An arginine projecting from a helix marked the binding site on the target, the nucleoporin autopeptidase of Giardia intestinalis. Around it lay an exposed strand edge, a group of hydrophobic side chains and a loop bearing two phenylalanines.

Target sequence: MAPLTTSNIFARMDSECVYSPRAVPTGRPILDNRYRYNPSAELLRKLSLTELQRVNNFMVSNEYGMICWSGETDISGVDFTKDLVLEKGGCEVYPSGNAPPRGTKLNKHAIITLLRIEFFLPGPQESFLQTQVEQRTLEMGARFISFDNVTGKWSFAVDYFV

Starting minibinder, 64 residues: KVLFLKYFLAPLSKLDEALKAAKEYIKEVLEKGYVVEVKTIFYKDENGEPWVYIQVDYFNKNDR

The two are predicted to dock like this:
Amino acid sequence: MAPLTTSNIFARMDSECVYSPRAVPTGRPILDNRYRYNPSAELLRKLSLTELQRVNNFMVSNEYGMICWSGETDISGVDFTKDLVLEKGGCEVYPSGNAPPRGTKLNKHAIITLLRIEFFLPGPQESFLQTQVEQRTLEMGARFISFDNVTGKWSFAVDYFV
Amino acid sequence: KVLFLKYFLAPLSKLDEALKAAKEYIKEVLEKGYVVEVKTIFYKDENGEPWVYIQVDYFNKNDR
């Protein structure tokens, strides 16, 4: 049905649905096999919808890094094939601009660890690199935790993604 | 927001190779529709050897 809102009296019970404003995604998350999860994908598929709204210390990872949400996290309705990108040197959560309100679902405080920050050639251990990484972290609006230029490991925290 | 760091670090004697790698990466990022900013810094290490650092930042068009 067309999502015109003027005569749709159900808009109130559905102010977050297609009849009026956009619906908040609900239901079971769509898992992507390119990622590993904590709790594991097998366990996540067994959780009830209520449990999916309160997943403890949820983490998503691959060979390029990990993102950890401490405490209870609502992962219901998340499409991990679209809503999360974890690539070499970086990540993005809710890249399509479909983010839930700040402080909810995945759009909240998180610690990101990236494992393979690109360097073209190995170089000497230098305070110069540390300074550049710290500066880039600040420019992104994040809080710096650590950088090891020998391993290419970079950890930082955000209060929200979008 | 894109939470990302990409840089190319090389001794100055390998500047052409570093530039080639950076250009190839920039091409990939532009093909995905991003906006790119490049920061290039020449510096000397503690032994006086010259190096180049090329940082490639990218952003969604609507984020800048």

All structures and changes in binding described here were predicted, not measured.

The binder's first strand paired with the target's backbone at C91, G89 and L121, setting its own L3 and L5 against hydrophobic residues. The target's arginine, R136, formed a salt bridge with binder D57. Farther along, the binder's helix covered target F120, and its second and third strands met target F128. Each variant was made from the working design, the best found up to that point.

## Variant 1: positions 1 and 41

Set against the starting design, the variant with K to R at position 1 and I to N at position 41 was a far weaker predicted binder. Binder K1 had paired with the backbone of target F161, and binder I41 had rested on target F128. No reliable complex emerged. A polar amide may have suited F128 poorly, but the substitutions were not separated.

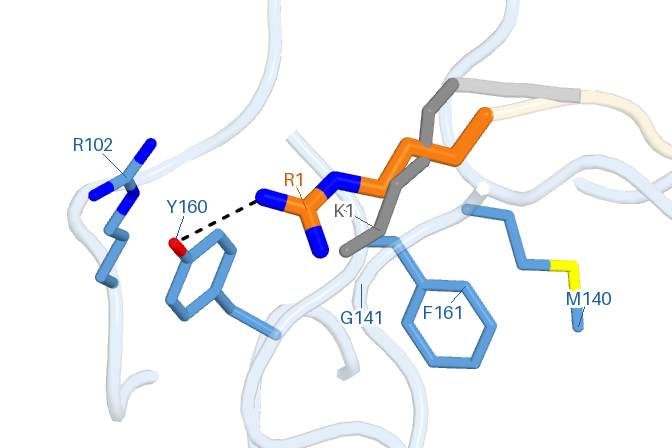
K to R at position 1, with the old side chain gray, the new one orange, and target residues including M140, Y160 and F161 blue. Throughout, dashed lines are the polar contacts of just the one model drawn; the description keeps to bonds found in a majority of the models.

## Variant 2: position 3

With L to N at position 3 installed, the binder was predicted to be far inferior. The leucine had nestled among target C91, M140, F156, V158 and F161, and the variant could not be placed with confidence. Asparagine is costly to bury without hydrogen-bond partners, which probably explained the loss.

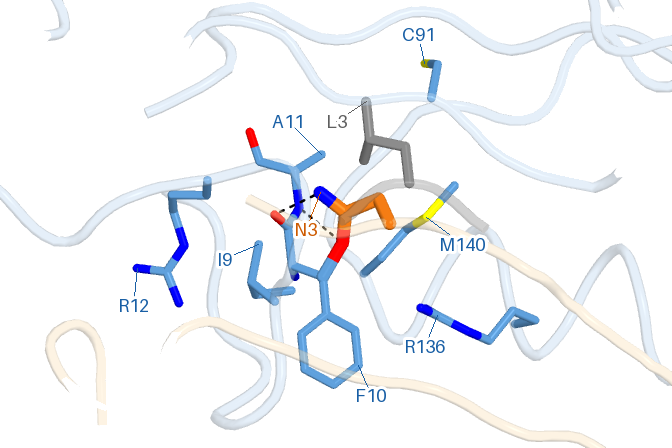
L to N at position 3, with target residues including C91, R136 and M140.

## Variant 3: positions 58 and 60

For Y to R at position 58 with N to S at position 60, binding was expected to be stronger than the starting design's. On the third strand, the tyrosine had only grazed target E87, whereas arginine formed a salt bridge with it. Binder position 60, in a loop, made no lasting contact before or after. Charge pairing was the likelier cause, though not isolated, and both substitutions entered the working design.

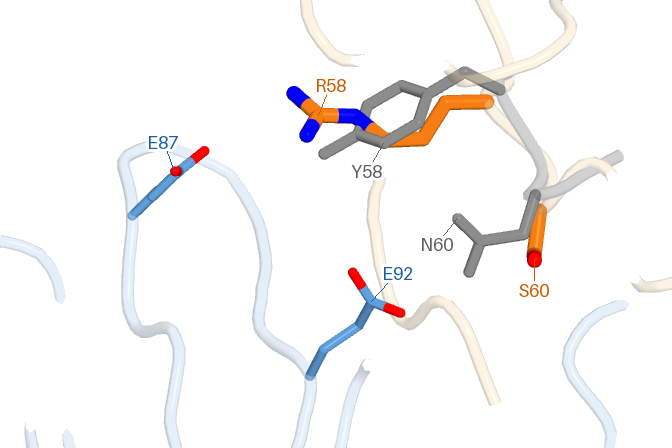
Y to R at position 58 and N to S at position 60, with target E87 and E92.

## Variant 4: positions 1 and 9

The binder with K to M at position 1 and L to N at position 9 roughly matched the working design in predicted binding. Methionine kept the backbone pairing with target F161 and met V158 in place of Y160. Asparagine traded contact with target P124 for a backbone hydrogen bond to L121. These exchanges may have balanced, and neither was kept.

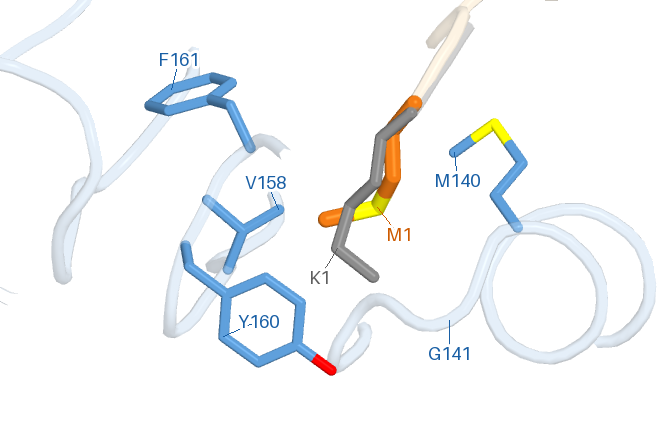
K to M at position 1, with target V158, Y160 and F161.

## Variant 5: position 1

The variant with K to R at position 1 alone was modelled as about equivalent to the working design and was set aside. Arginine hydrogen-bonded to the target backbone at M140, G141 and Y160 but gave up packing against Y160 and F161. Its neutrality here suggested that position 41 had caused the loss in variant 1.

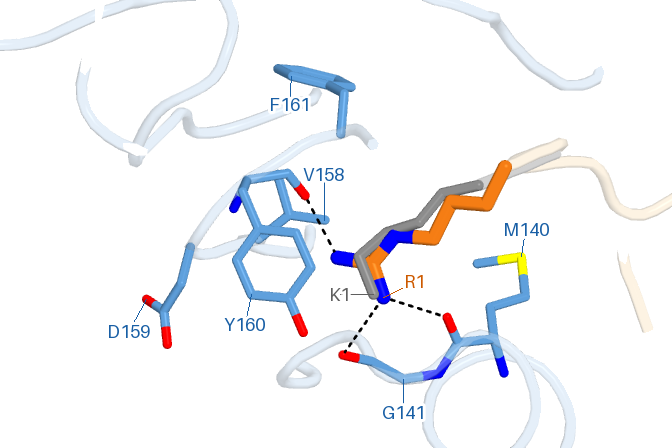
K to R at position 1, with target M140, G141, V158 and Y160.

## Variant 6: positions 9 and 46

With L to V at position 9 and E to Q at position 46, the binder was computed to be far inferior. Valine left target P124 for L129 and the backbone of F119, while the loop glutamine took up P124. Elsewhere, binder F4 lost its backbone hydrogen bond to target R136. The first strand may have sat less well, though neither substitution could be blamed alone.

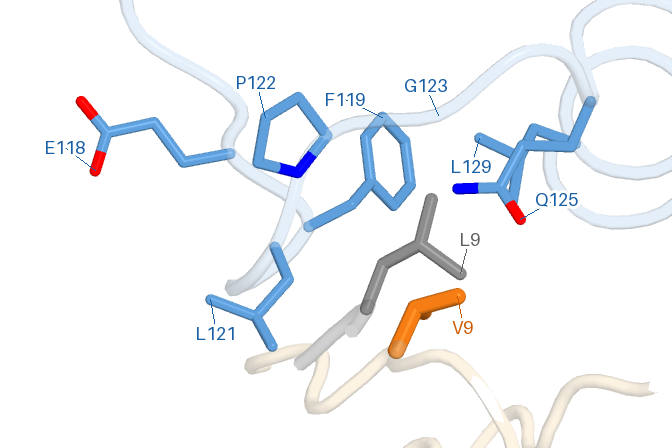
L to V at position 9, with target F119, L121 and L129.

## Variant 7: position 4

For F to N at position 4, expected binding was stronger than the working design's. The phenylalanine had lain across target E87, G89, G90 and C91. Asparagine gave up that packing but kept the backbone hydrogen bond to target R136 and added another through its side chain. A hydrogen-bonding group apparently suited this partly polar spot, and the substitution was carried forward.

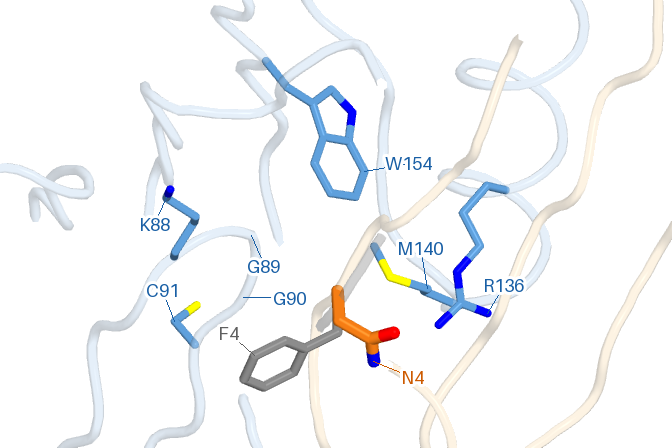
F to N at position 4, with target G89, G90, C91 and R136.

## Variant 8: positions 1 and 2

The binder with K to Y at position 1 and V to R at position 2 was predicted to underperform the new working design. Tyrosine lost the lysine's hydrogen bond to the backbone of target M140 and only brushed its neighbours. Arginine, replacing a loosely engaged valine, made a backbone hydrogen bond to target R136. The lost bond or the nearness of two positive charges may have contributed.

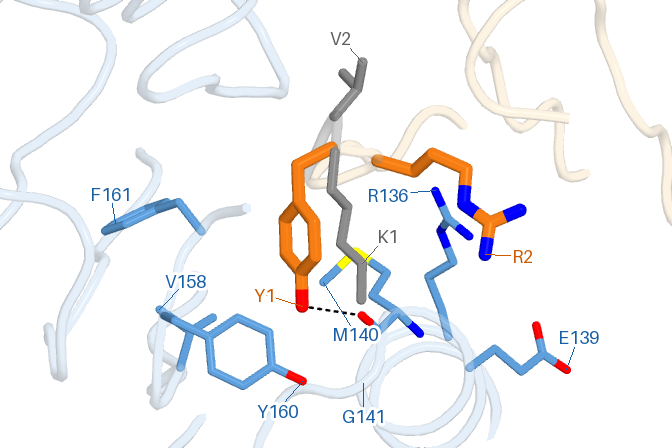
K to Y at position 1 and V to R at position 2, with target R136, M140 and F161.

## Variant 9: positions 1 and 34

Against the working design, the variant with K to R at position 1 and Y to D at position 34 was a weaker predicted binder. Arginine bonded to the target backbone at Y160 as well as M140. The loop tyrosine had skimmed target E87 and E92, but aspartate made no stable contact. Since the arginine had been neutral earlier, repulsion between acids was a plausible cause.

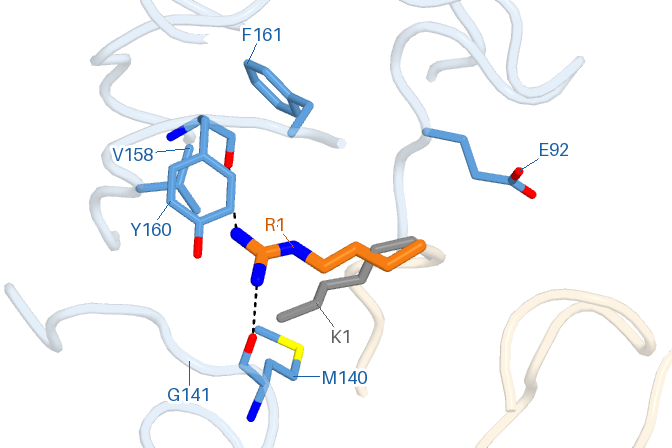
K to R at position 1, with target E92, M140 and Y160.

## Variant 10: position 55

With Q to M at position 55, the modelled binder was far inferior. The third-strand glutamine had made only glancing contact with target Q132 and R136, and methionine merely brushed Q132. However, hydrogen bonds from binder N4 to target R136 and from binder K39 to target Q132 disappeared. The glutamine may have supported this polar network in a way methionine could not.

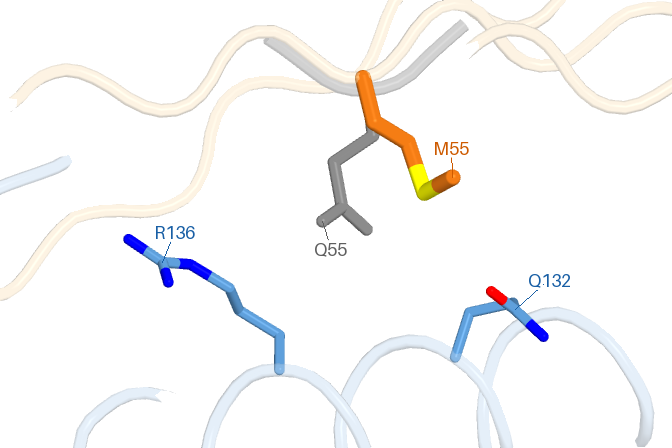
Q to M at position 55, with target Q132 and R136.

## Variant 11: positions 57 and 58

For D to E at position 57 with R to K at position 58, binding was expected to be far weaker than the working design's. Both salt bridges survived, to target R136 and E87 respectively. Yet glutamate lacked the aspartate's packing against R136, and binder L3 lost packing with target C91 and F161. Side-chain shape seemed to matter beyond charge at one or both positions.

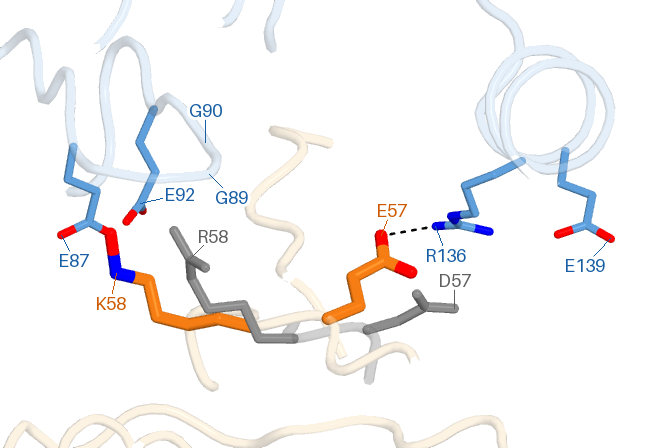
D to E at position 57 and R to K at position 58, with target E87, R136 and E139.

## Variant 12: position 5

The binder with L to Y at position 5 fell far short of the working design in predicted binding. Tyrosine retained the leucine's backbone pairing with target G89 and its contacts with I117, V133, R136 and W154, so local contacts did not explain the result. The larger, more polar ring may have displaced the binder, whose F8 and A21 both left target F120.

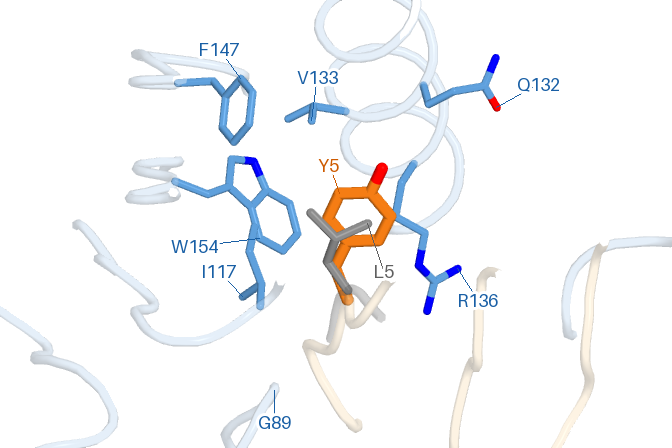
L to Y at position 5, with target I117, V133, R136 and W154.

## Variant 13: positions 3 and 9

The variant with L to N at position 3 and L to W at position 9 was a far weaker computed binder than the working design. Binder L3 had occupied the pocket around target F156, and binder L9 had paired with target L121. No dependable arrangement was found. The asparagine alone had produced this result in variant 2, leaving tryptophan's effect unknown.

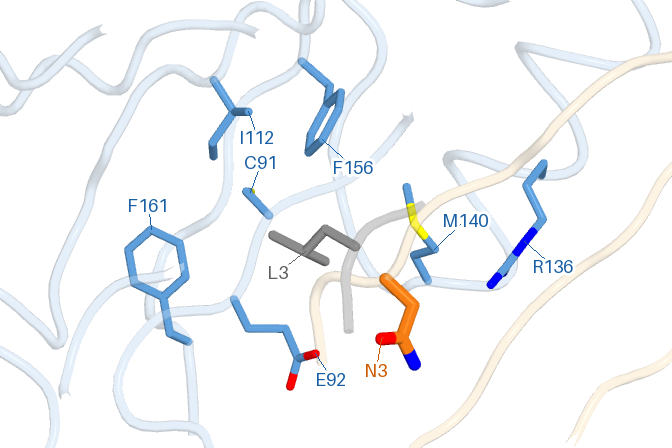
L to N at position 3, with target C91, M140, F156 and F161.

## Variant 14: positions 1 and 18

With K to F at position 1 and A to G at position 18 installed, predicted binding was far poorer. Phenylalanine exchanged the bond to target M140 for contacts with Y160 and F161. In the binder's helix, alanine had pressed against target F120, which glycine scarcely reached. Removing the methyl group may have loosened both contact and helix, although it was not tested alone.

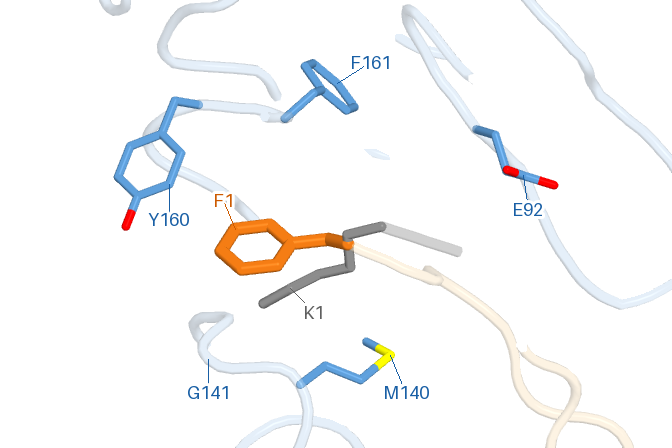
K to F at position 1, with target M140, Y160 and F161.

## Variant 15: position 2

For V to L at position 2, binding was expected to be on par with the working design's. Valine had lightly touched target E92 and its surroundings, and leucine settled against E92. Extra hydrocarbon beside a charged residue presumably offered little, and the substitution was not retained.

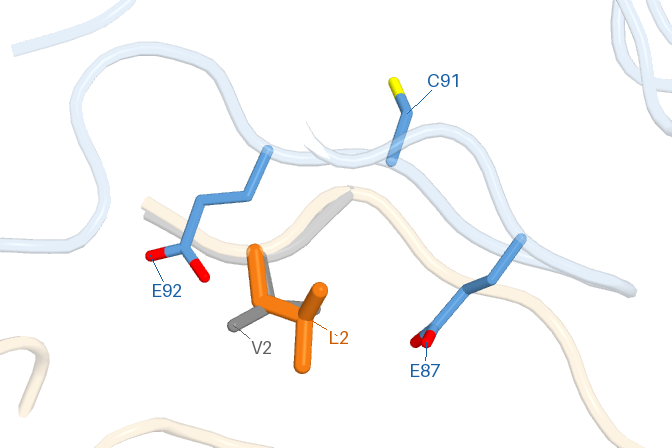
V to L at position 2, with target E87, C91 and E92.

## Variant 16: position 4

The binder with N to W at position 4 approximately matched the working design in modelled binding. Tryptophan lost the side-chain bond to target R136 but covered G89 through E92 and hydrogen-bonded to the backbone of K88. Binder R58 also lost its salt bridge to target E87. Gains and losses apparently cancelled, and asparagine stayed.

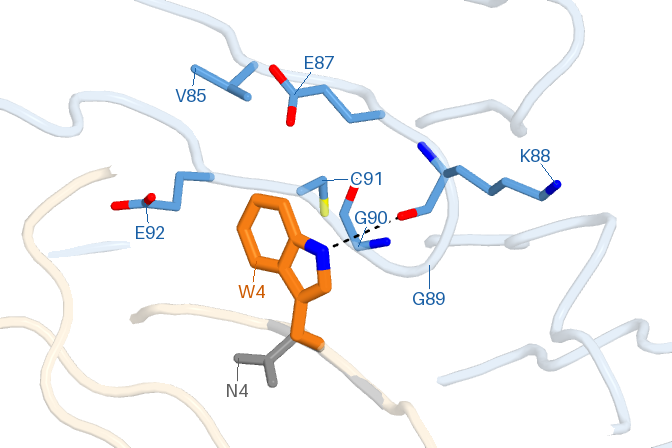
N to W at position 4, with target K88, G89, G90, C91 and E92.

## Variant 17: positions 3 and 46

Set against the working design, the variant with L to F at position 3 and E to K at position 46 was predicted to be about equivalent. Phenylalanine kept the leucine's contacts and added target V158, suggesting room for a ring. The loop glutamate had hardly reached target Q125, while lysine made a backbone hydrogen bond to target E126. The pair was not adopted.

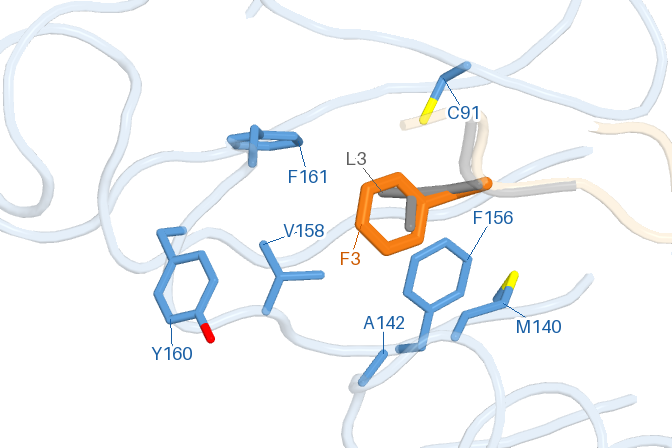
L to F at position 3, with target M140, F156, V158 and F161.

## Variant 18: positions 3 and 46

With L to F at position 3 and E to L at position 46, the binder was computed to be comparable to the working design, which stayed unchanged. The ring again reached target V158, and the loop leucine found no consistent partner. Similar results with lysine and leucine implied that position 46 contributed little.

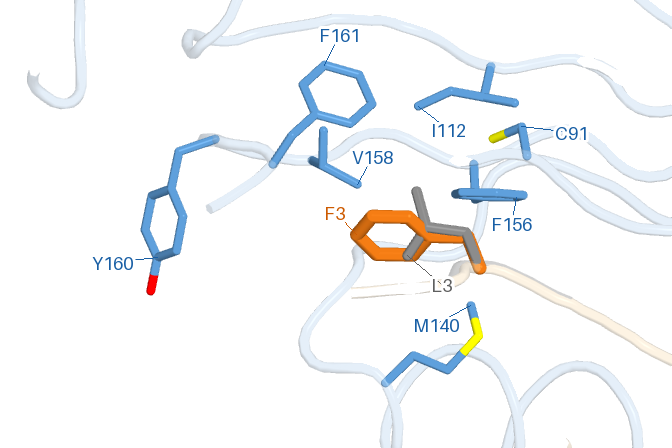
L to F at position 3, with target I112, F156, V158 and F161.

## Variant 19: positions 3 and 7

For L to F at position 3 with Y to A at position 7, expected binding was stronger than the working design's. Phenylalanine now added target I112 as well as V158. The tyrosine had leaned on target I117, L129 and F147, whereas alanine met F119. Binder L5 also reached target F119, and binder L9 paired with its backbone. The smaller residue may have let strand and target loop draw together, but it was never tested without the phenylalanine. Both were kept.

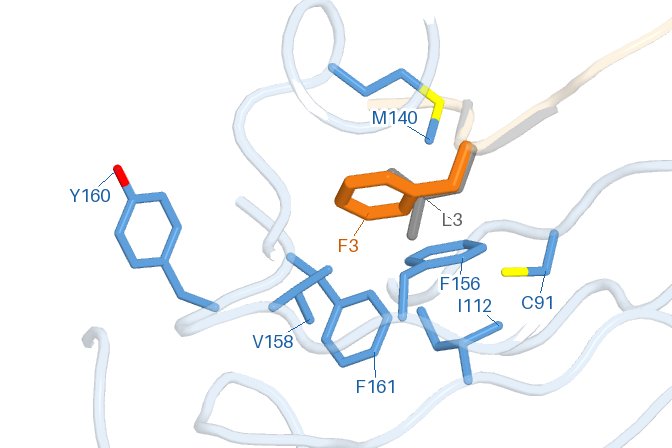
L to F at position 3, with target C91, I112, F156 and V158.

## What the predictions favored

Variant 19 was the best design overall, with far stronger predicted binding than the start. It carried L to F at position 3, F to N at position 4, Y to A at position 7, Y to R at position 58 and N to S at position 60.

Final sequence: KVFNLKAFLAPLSKLDEALKAAKEYIKEVLEKGYVVEVKTIFYKDENGEPWVYIQVDRFSKNDR

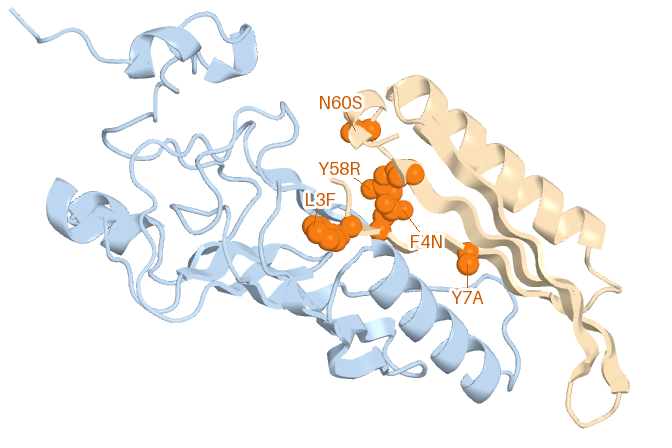
The final complex, with the target pale blue, the binder pale orange and the side chains that differ from the start as orange spheres.

The predictions favored a first strand paired with the target backbone and anchored by hydrophobic side chains: leucine or phenylalanine at binder position 3 and leucine at 5. Position 4 did best with asparagine or tryptophan, both able to hydrogen-bond, and alanine at 7 was favored alongside phenylalanine at 3. On the third strand, the preferred set was glutamine at 55, aspartate at 57 facing target R136, and arginine at 58 facing target E87. Binder A18 and I41 gave nonpolar cover to target F120 and F128, though their importance was inferred only from paired substitutions.

The clearest things to avoid were asparagine at binder position 3, tyrosine at 5 and methionine at 55. Paired substitutions also argued against glycine at 18, aspartate at 34, asparagine at 41, valine at 9 with glutamine at 46, and treating like-charged residues at 57 and 58 as interchangeable.